# Fitting a minibinder to a Flavobacterium lipocalin

How does a small helical protein grip a surface that is greasy and acidic at once? The target, a lipocalin family protein from Flavobacterium sp., mixes aromatic and aliphatic side chains with aspartates and glutamates across its strands and loops. A binder has to cover the nonpolar patches while leaving each carboxylate with either water or a polar partner. Every structure and binding outcome here comes from computation, and none is measured.

Target sequence: MKKIITLFVLVAMSLSFSYCSDDDNDSTAVTEAGIAKKWYYVSYEVNGQTIPYENSDCARDYIKFISGGTFEEYLVMSCDPLVAETVNGTWSLSGNIITLTFEGDDATSATISSLTETTMQATDQWDFDDNGTEETVKINFSTQ

Starting minibinder, 63 residues: QRGRPYHNLLKIKVLRDYVLENSDDPELYREARRLLEEAEKIPDHERKDIFKRLQALIARASQ

A model of the two together, with the target as the first chain:
Amino acid sequence: MKKIITLFVLVAMSLSFSYCSDDDNDSTAVTEAGIAKKWYYVSYEVNGQTIPYENSDCARDYIKFISGGTFEEYLVMSCDPLVAETVNGTWSLSGNIITLTFEGDDATSATISSLTETTMQATDQWDFDDNGTEETVKINFSTQ
Amino acid sequence: QRGRPYHNLLKIKVLRDYVLENSDDPELYREARRLLEEAEKIPDHERKDIFKRLQALIARASQ
Repeated sequence: MKKIITLFVLVAMSLSFSYCSDDDNDSTAVTEAGIAKKWYYVSYEVNGQTIPYENSDCARDYIKFISGGTFEEYLVMSCDPLVAETVNGTWSLSGNIITLTFEGDDATSATISSLTETTMQATDQWDFDDNGTEETVKINFSTQ
Repeated sequence: QRGRPYHNLLKIKVLRDYVLENSDDPELYREARRLLEEAEKIPDHERKDIFKRLQALIARASQ
């Protein structure tokens, strides 16, 4: 019986799917067309920490900005029984400041601090820890 | 307080209302109200446990 020791160099092509985005630093232009998409909530960044956004097991929470200045926010509270709500409103963009008016509510604003084809970051000052002091809070979104 | 980032409190209020609308059990009413009262005393990112406990209540209320 002939013993064949074959050294196959297994090229782990999984590394070939490590995307190097050609546009890591050039997608900072904030436009209505770039915002008018469905955006899933991903995480918060506050005080040097990233806090994952907790979704239900059955669906992801999102905000969908619609060309023409309306939006739809979809929130899931429970999967079984299914309890979910859609919240509607209007939006406008001035430079990189987005203003949202939820139905029945006062307007609120945030800065779009990053925008790519697939990701968005909104930044504002909030009392995130309910301690009377506002912190810079970043909300990360993905079209995913 | 509206908008980001208060989603857990909003969700807790919706689930409390679901219990009140879908059960006639006074024990479930009291527990749902108590959980909301507890949630109102803590920051939103600390409300996850209360939110999950309310989810368990609505499973009972829907039976």

Each variant is made from the best design so far, called the parent, and compared with it. Target residues are always marked as such; all others belong to the binder.

1. Q55E/I58V alters helix 3, where Q55 hydrogen-bonds to the backbone of target M77 and I58 rests on target P81. Next to the parent, this variant is predicted to bind about equally well, so the starting design stays. V58 still reaches the proline, while E55 only grazes target M77 and S78. Glutamate lacks glutamine's donor group, which probably explains the missing bond, though the pair shows no net cost.

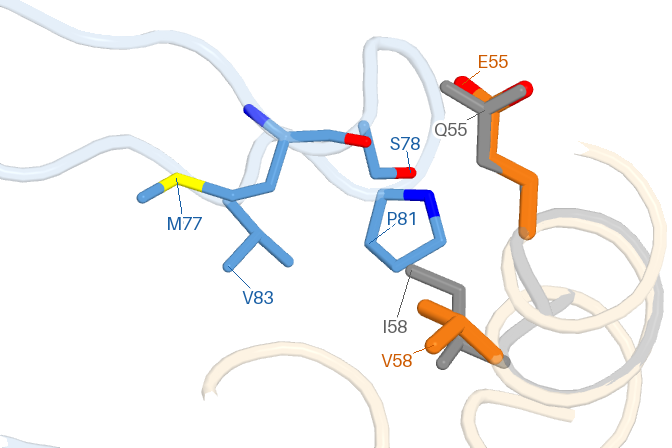
Q55E/I58V near target M77, S78 and P81, with the parent overlaid on the variant's pose, old side chains in gray, new ones in orange and target residues in blue. These views use one predicted model apiece and draw its polar contacts as dashes; only those that persist from model to model count as bonds in the text.

2. R4P changes the N-terminal loop, where R4 lies against target W126 and I139 and makes a backbone hydrogen bond to that tryptophan. The modeled complex suggests tighter binding, and the variant becomes the parent. P4 nestles against target Y41, Y44 and I139, with a backbone hydrogen bond to target Y44. P5 also gains target I139, and Y6 gains target W126. Proline's compact ring and restricted backbone plausibly shape the loop to fit this aromatic patch.

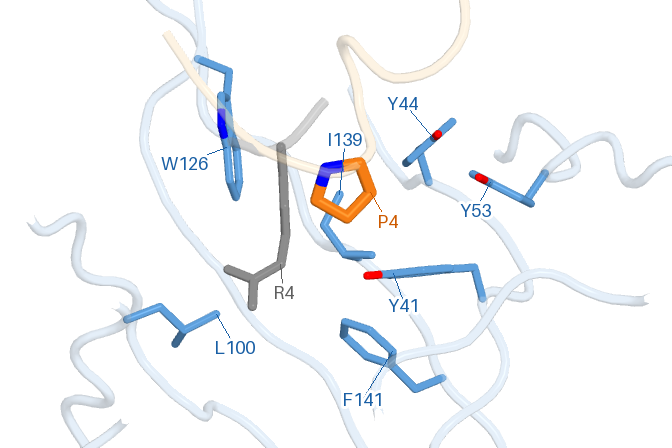
R4P among target Y41, Y44, Y53, W126 and I139.

3. P4L/Y6W replaces the proline that touches target Y41, Y44 and I139, along with a loop tyrosine that leans on target W126 and hydrogen-bonds to the backbone of target D127. The computed outcome is negative for binding, and the parent stays. L4 keeps target Y41 and I139 but loses target Y44, while W6 merely brushes target W126. A looser loop or an oversized ring could be responsible.

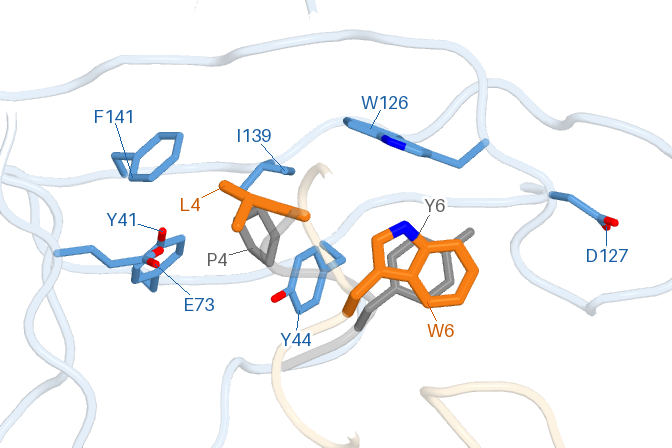
P4L/Y6W beside target Y41, Y44, W126, D127 and I139.

4. D44A/A59R changes two lightly engaged helix 3 residues: D44 skims target F128, and A59 skims target D80 and P81. Predicted affinity is near parity, so neither replacement is kept. A44 settles against target F128 and makes a backbone hydrogen bond to target D129, while R59 bonds to the backbone of target D80. Elsewhere, Y6 trades target W126 for other partners, and P4 loses target Y41 and I139. Gains and losses may cancel.

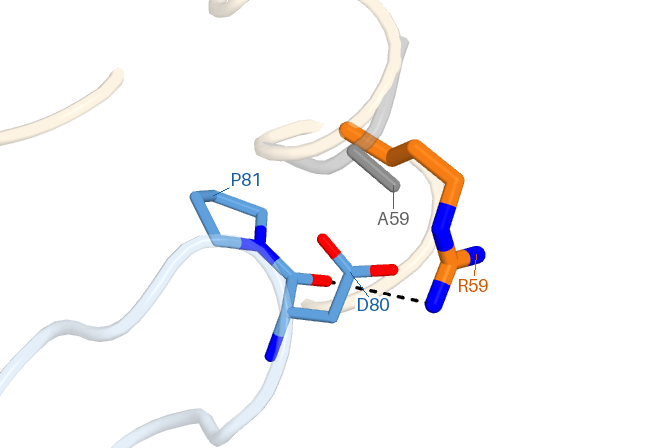
A59R next to target D80 and P81.

5. Q1R/Y6F replaces two loop residues that touch target W126, with Y6 also bonded to the backbone of target D127. All told, the variant is expected to bind much as the parent does, and it is set aside. R1 finds no lasting partner, F6 stays on the tryptophan, and H7 loses its hydrogen bond to target E73. The tyrosine hydroxyl appears dispensable in this setting.

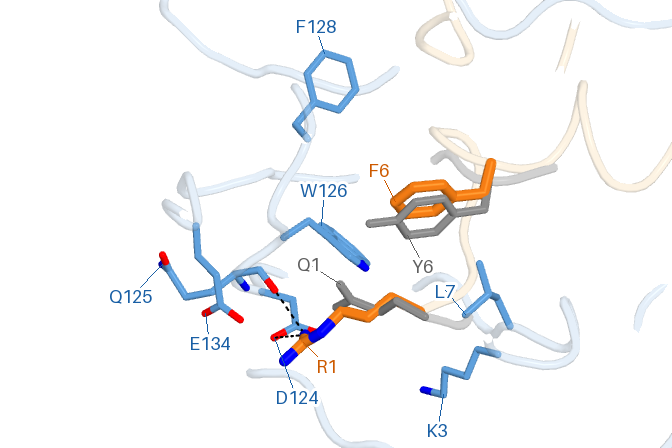
Q1R/Y6F near target Q125, W126 and F128.

6. F51N/A59K alters helix 3, where F51 presses on target M77 and A59 hardly reaches target D80 and P81. Compared with the parent, the variant is predicted to bind better, and both replacements carry forward. K59 forms a salt bridge with target D80, N51 only grazes target M77, and Q55 gains contact with target S78. The charge pair is an attractive explanation, but removing the bulky ring may also help the helix settle, and this variant cannot separate the two.

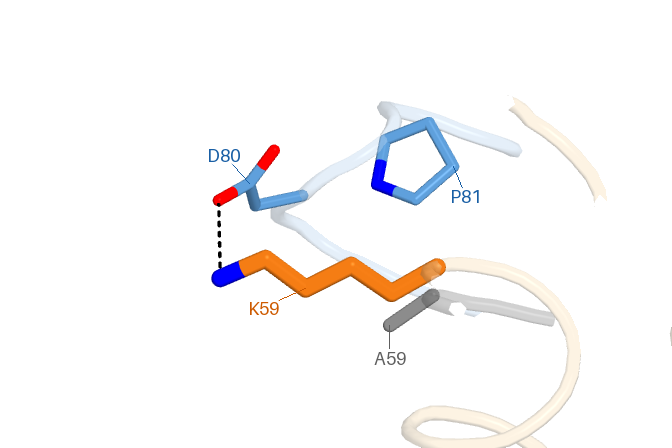
A59K beside target D80 and P81.

7. Y6F/N8F changes the loop tyrosine that contacts target W126 and D127, and a helix 1 asparagine that lightly touches target E54. The model suggests much looser binding, so the parent stands. The binder shifts: F6 moves to target I139, F8 has no stable partner, and Y18, K48 and Q55 lose their packing against target P81, E54 and S78, respectively. Since Y6F is tolerated in variant 5, suspicion falls on placing a hydrophobic F8 near a carboxylate, although the two backgrounds differ.

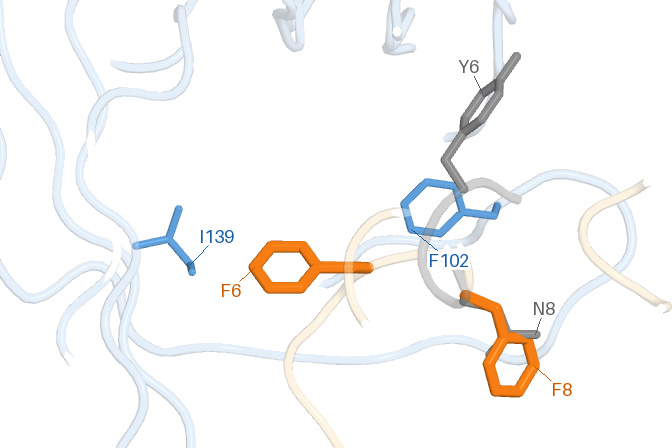
Y6F/N8F with target F102 and I139, the parent overlaid on the variant's pose.

8. N51L/I58V replaces the helix 3 asparagine at the edge of target M77 and the isoleucine on target P81. The computed result is positive for binding, making this the new parent. L51 still only brushes the methionine and V58 still covers the proline, so the contacts do not explain the gain. Leucine favors helices more than asparagine does and may steady helix 3, but neither replacement is tested alone.

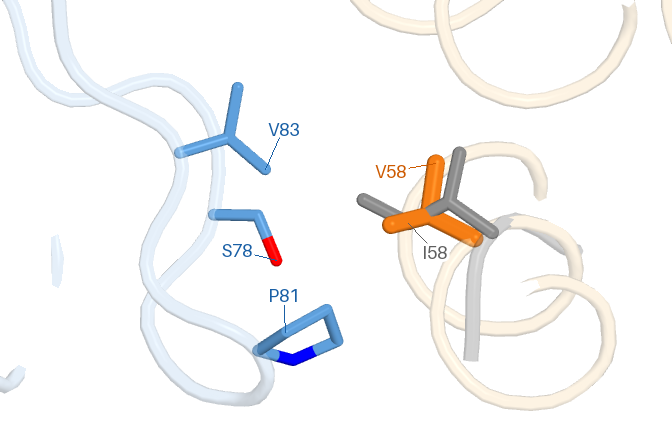
I58V near target S78, P81 and V83.

9. H7W replaces a helix 1 histidine that sits against target Y41, Y53 and L75 and hydrogen-bonds to target Y53 and E73. Predicted affinity shows a large loss, and H7 is retained. The binder adopts a different pose, with W7 on target V87. Histidine's small ring offers both packing and two polar nitrogens; the larger indole probably can neither fit that space nor reproduce those bonds.

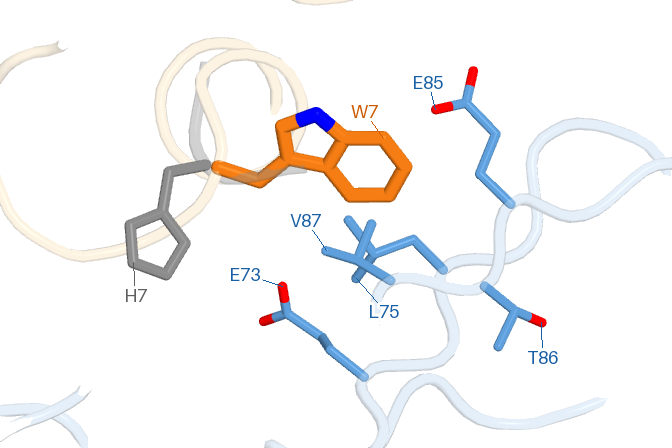
H7W with target E73, L75, E85 and V87, the parent superimposed on the variant's pose.

10. K11S/Q55E involves two helices. In helix 1, K11 forms a salt bridge with target D61, bonds to the backbone of target V76 and lies along target V76 and M77. In helix 3, Q55 bonds to the backbone of target M77 and touches target S78. Overall, the variant is predicted to bind far more weakly and is dropped. S11 keeps only the methionine contact, E55 scarcely reaches the target, the pose shifts, and R2 loses target F102 and D105. Given the tolerance of Q55E in variant 1, losing lysine's reach and charge is the likelier cause, though both replacements make the binder more negative against an acidic surface.

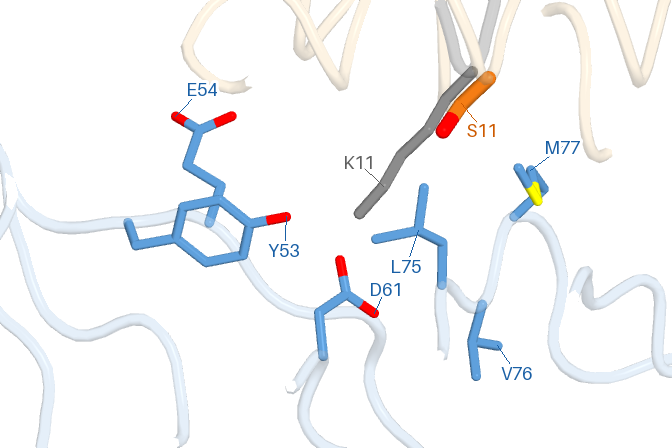
K11S near target D61, V76 and M77.

11. L51F/S62R changes helix 3, where L51 skims target M77 and S62 rests on target P81. Next to the parent, it is predicted to bind worse and is not kept. F51 makes fuller contact with the methionine, and R62 adds a salt bridge to target D80 while still touching the proline. However, K11 loses its packing against target V76, as does Q55 against target S78. The larger side chains may unseat their neighbors, and R62 may add little where K59 already pairs with the same aspartate.

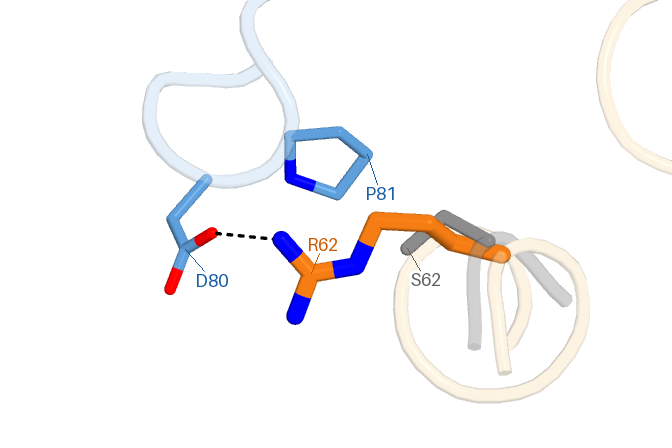
S62R beside target D80 and P81.

12. Y6N replaces the loop tyrosine that lies on target W126 and bonds to the backbone of target D127. The modeled complex suggests essentially unchanged binding, so Y6 stays. N6 still touches the tryptophan, which Q1 now also reaches, and R2 switches its salt bridge from target D105 to target E73. An aromatic ring seems unnecessary at position 6, perhaps because the loop can adjust.

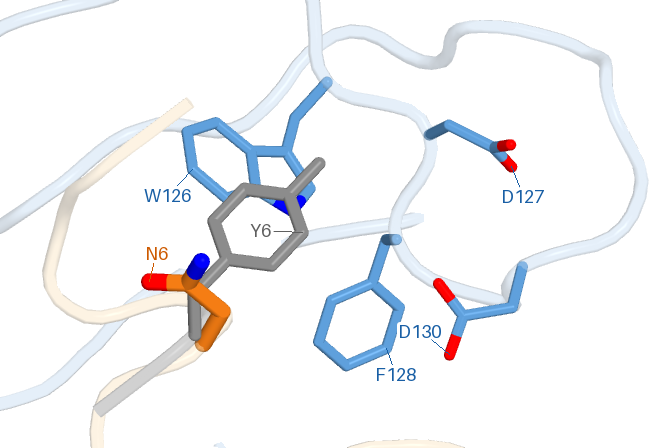
Y6N near target W126, D127 and F128.

13. Y6L puts an aliphatic side chain in place of that same tyrosine, the partner of target W126 and D127. The computed outcome is strongly negative for binding, and the parent remains. The binder docks differently, with L6 against target I139. Phenylalanine also lands there in variant 7, whereas the tolerated replacements stay on target W126. Where this residue settles may matter more than how hydrophobic it is.

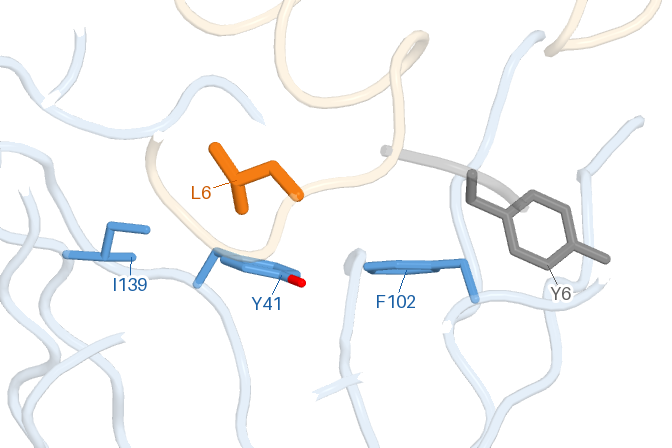
Y6L with target Y41, F102 and I139, the parent overlaid on the variant's pose.

14. R47K replaces a helix 3 arginine that forms a salt bridge with target D130. Predicted affinity is about level, and R47 stays. K47 makes no persistent target contact, which suggests that this bridge contributes little, as is common when water competes for a charge pair.

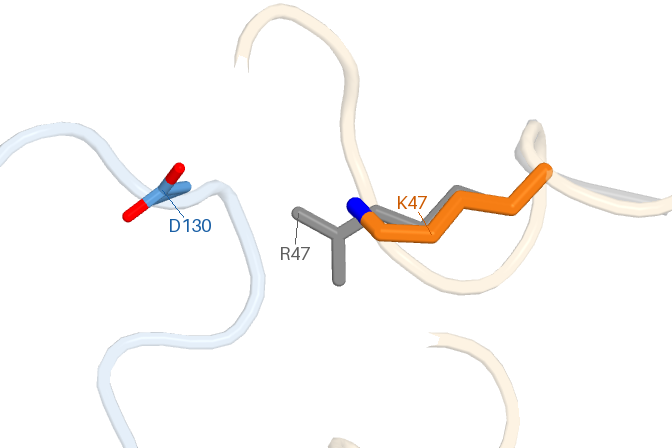
R47K and target D130.

15. I42R/V58I changes a loop isoleucine with no lasting target contact and the helix 3 valine on target P81. Taken together, the replacements are predicted to weaken binding greatly, and both are discarded. The binder takes another pose, with I58 on target F128. Earlier parents hold I58 on target P81, so I42R is the stronger suspect. Its target contacts offer no explanation; I42 may instead support the binder's own fold.

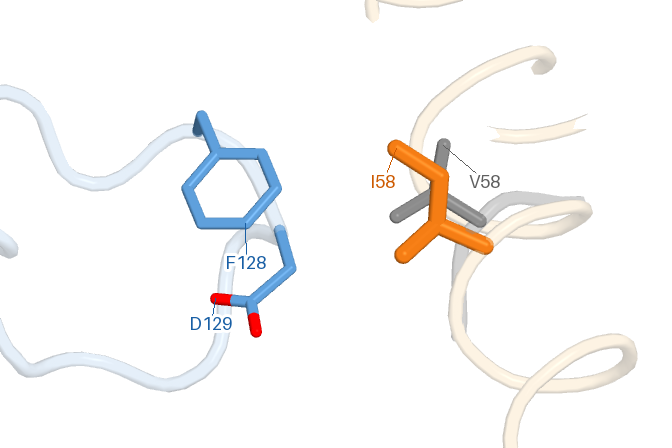
V58I with target F128 and D129, the parent superimposed on the variant's pose.

16. Q55M replaces the helix 3 glutamine that bonds to the backbone of target M77 and touches target S78. Against the parent, the variant is predicted to bind far worse, so Q55 stays. In a different pose, M55 lies against target F128, D129 and D130. The missing hydrogen bond is unlikely to be the whole reason, since variant 1 loses it without net cost. A nonpolar side chain here may favor another docking arrangement.

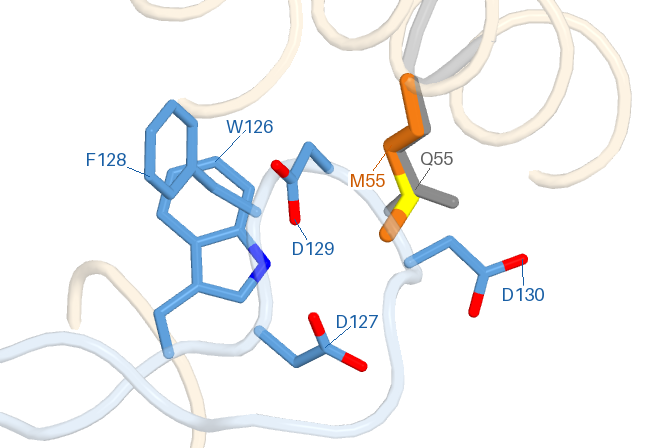
Q55M with target F128, D129 and D130, the parent overlaid on the variant's pose.

The best design overall is variant 8, which differs from the start by R4P/F51L/I58V/A59K. It is predicted to bind far better than the start, and its interface is modeled with confidence.

Final sequence: QRGPPYHNLLKIKVLRDYVLENSDDPELYREARRLLEEAEKIPDHERKDILKRLQALVKRASQ

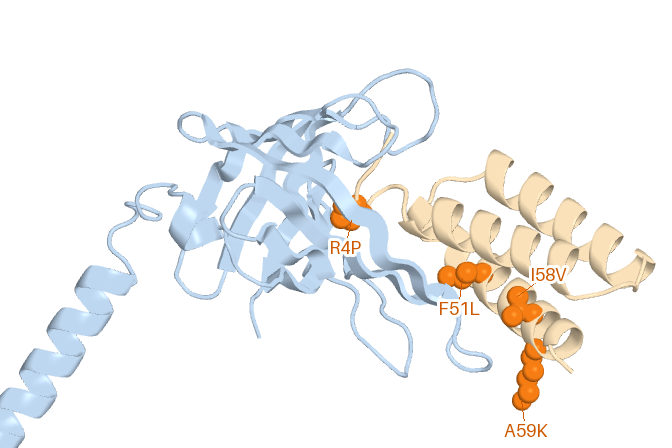
The whole final complex, with the target in pale blue, the binder in pale orange and side chains that differ from the start as orange spheres.

The predictions favor an N-terminal loop that fits closely against the target's aromatic patch. Proline at position 4, the only replacement that improves predicted binding when made alone, ends up against target Y41, Y53 and I139, while P5 covers target W126 and F128. Position 6 does best with a residue that stays on target W126, as tyrosine, asparagine and, in one background, phenylalanine do. On helix 1, the models favor a small hydrogen-bonding ring at position 7 for target Y53 and E73, and probably a long cation at position 11 for target D61. V14, L15 and Y18, never varied, cover the patch around target M77 and V83.

On helix 3, the favored combination is leucine at 51, polar glutamine at 55 for the backbone of target M77, valine at 58 on target P81, and lysine at 59 for target D80, although the evidence for 51, 58 and 59 comes from paired replacements. The predictions argue against leucine at 6, tryptophan at 7 and methionine at 55, and less directly against phenylalanine at 8 or 51, serine at 11 and arginine at 42. Even on this acidic target, added positive charge does not reliably improve predicted binding, and every large predicted loss comes with a binder that has moved from its parent's pose.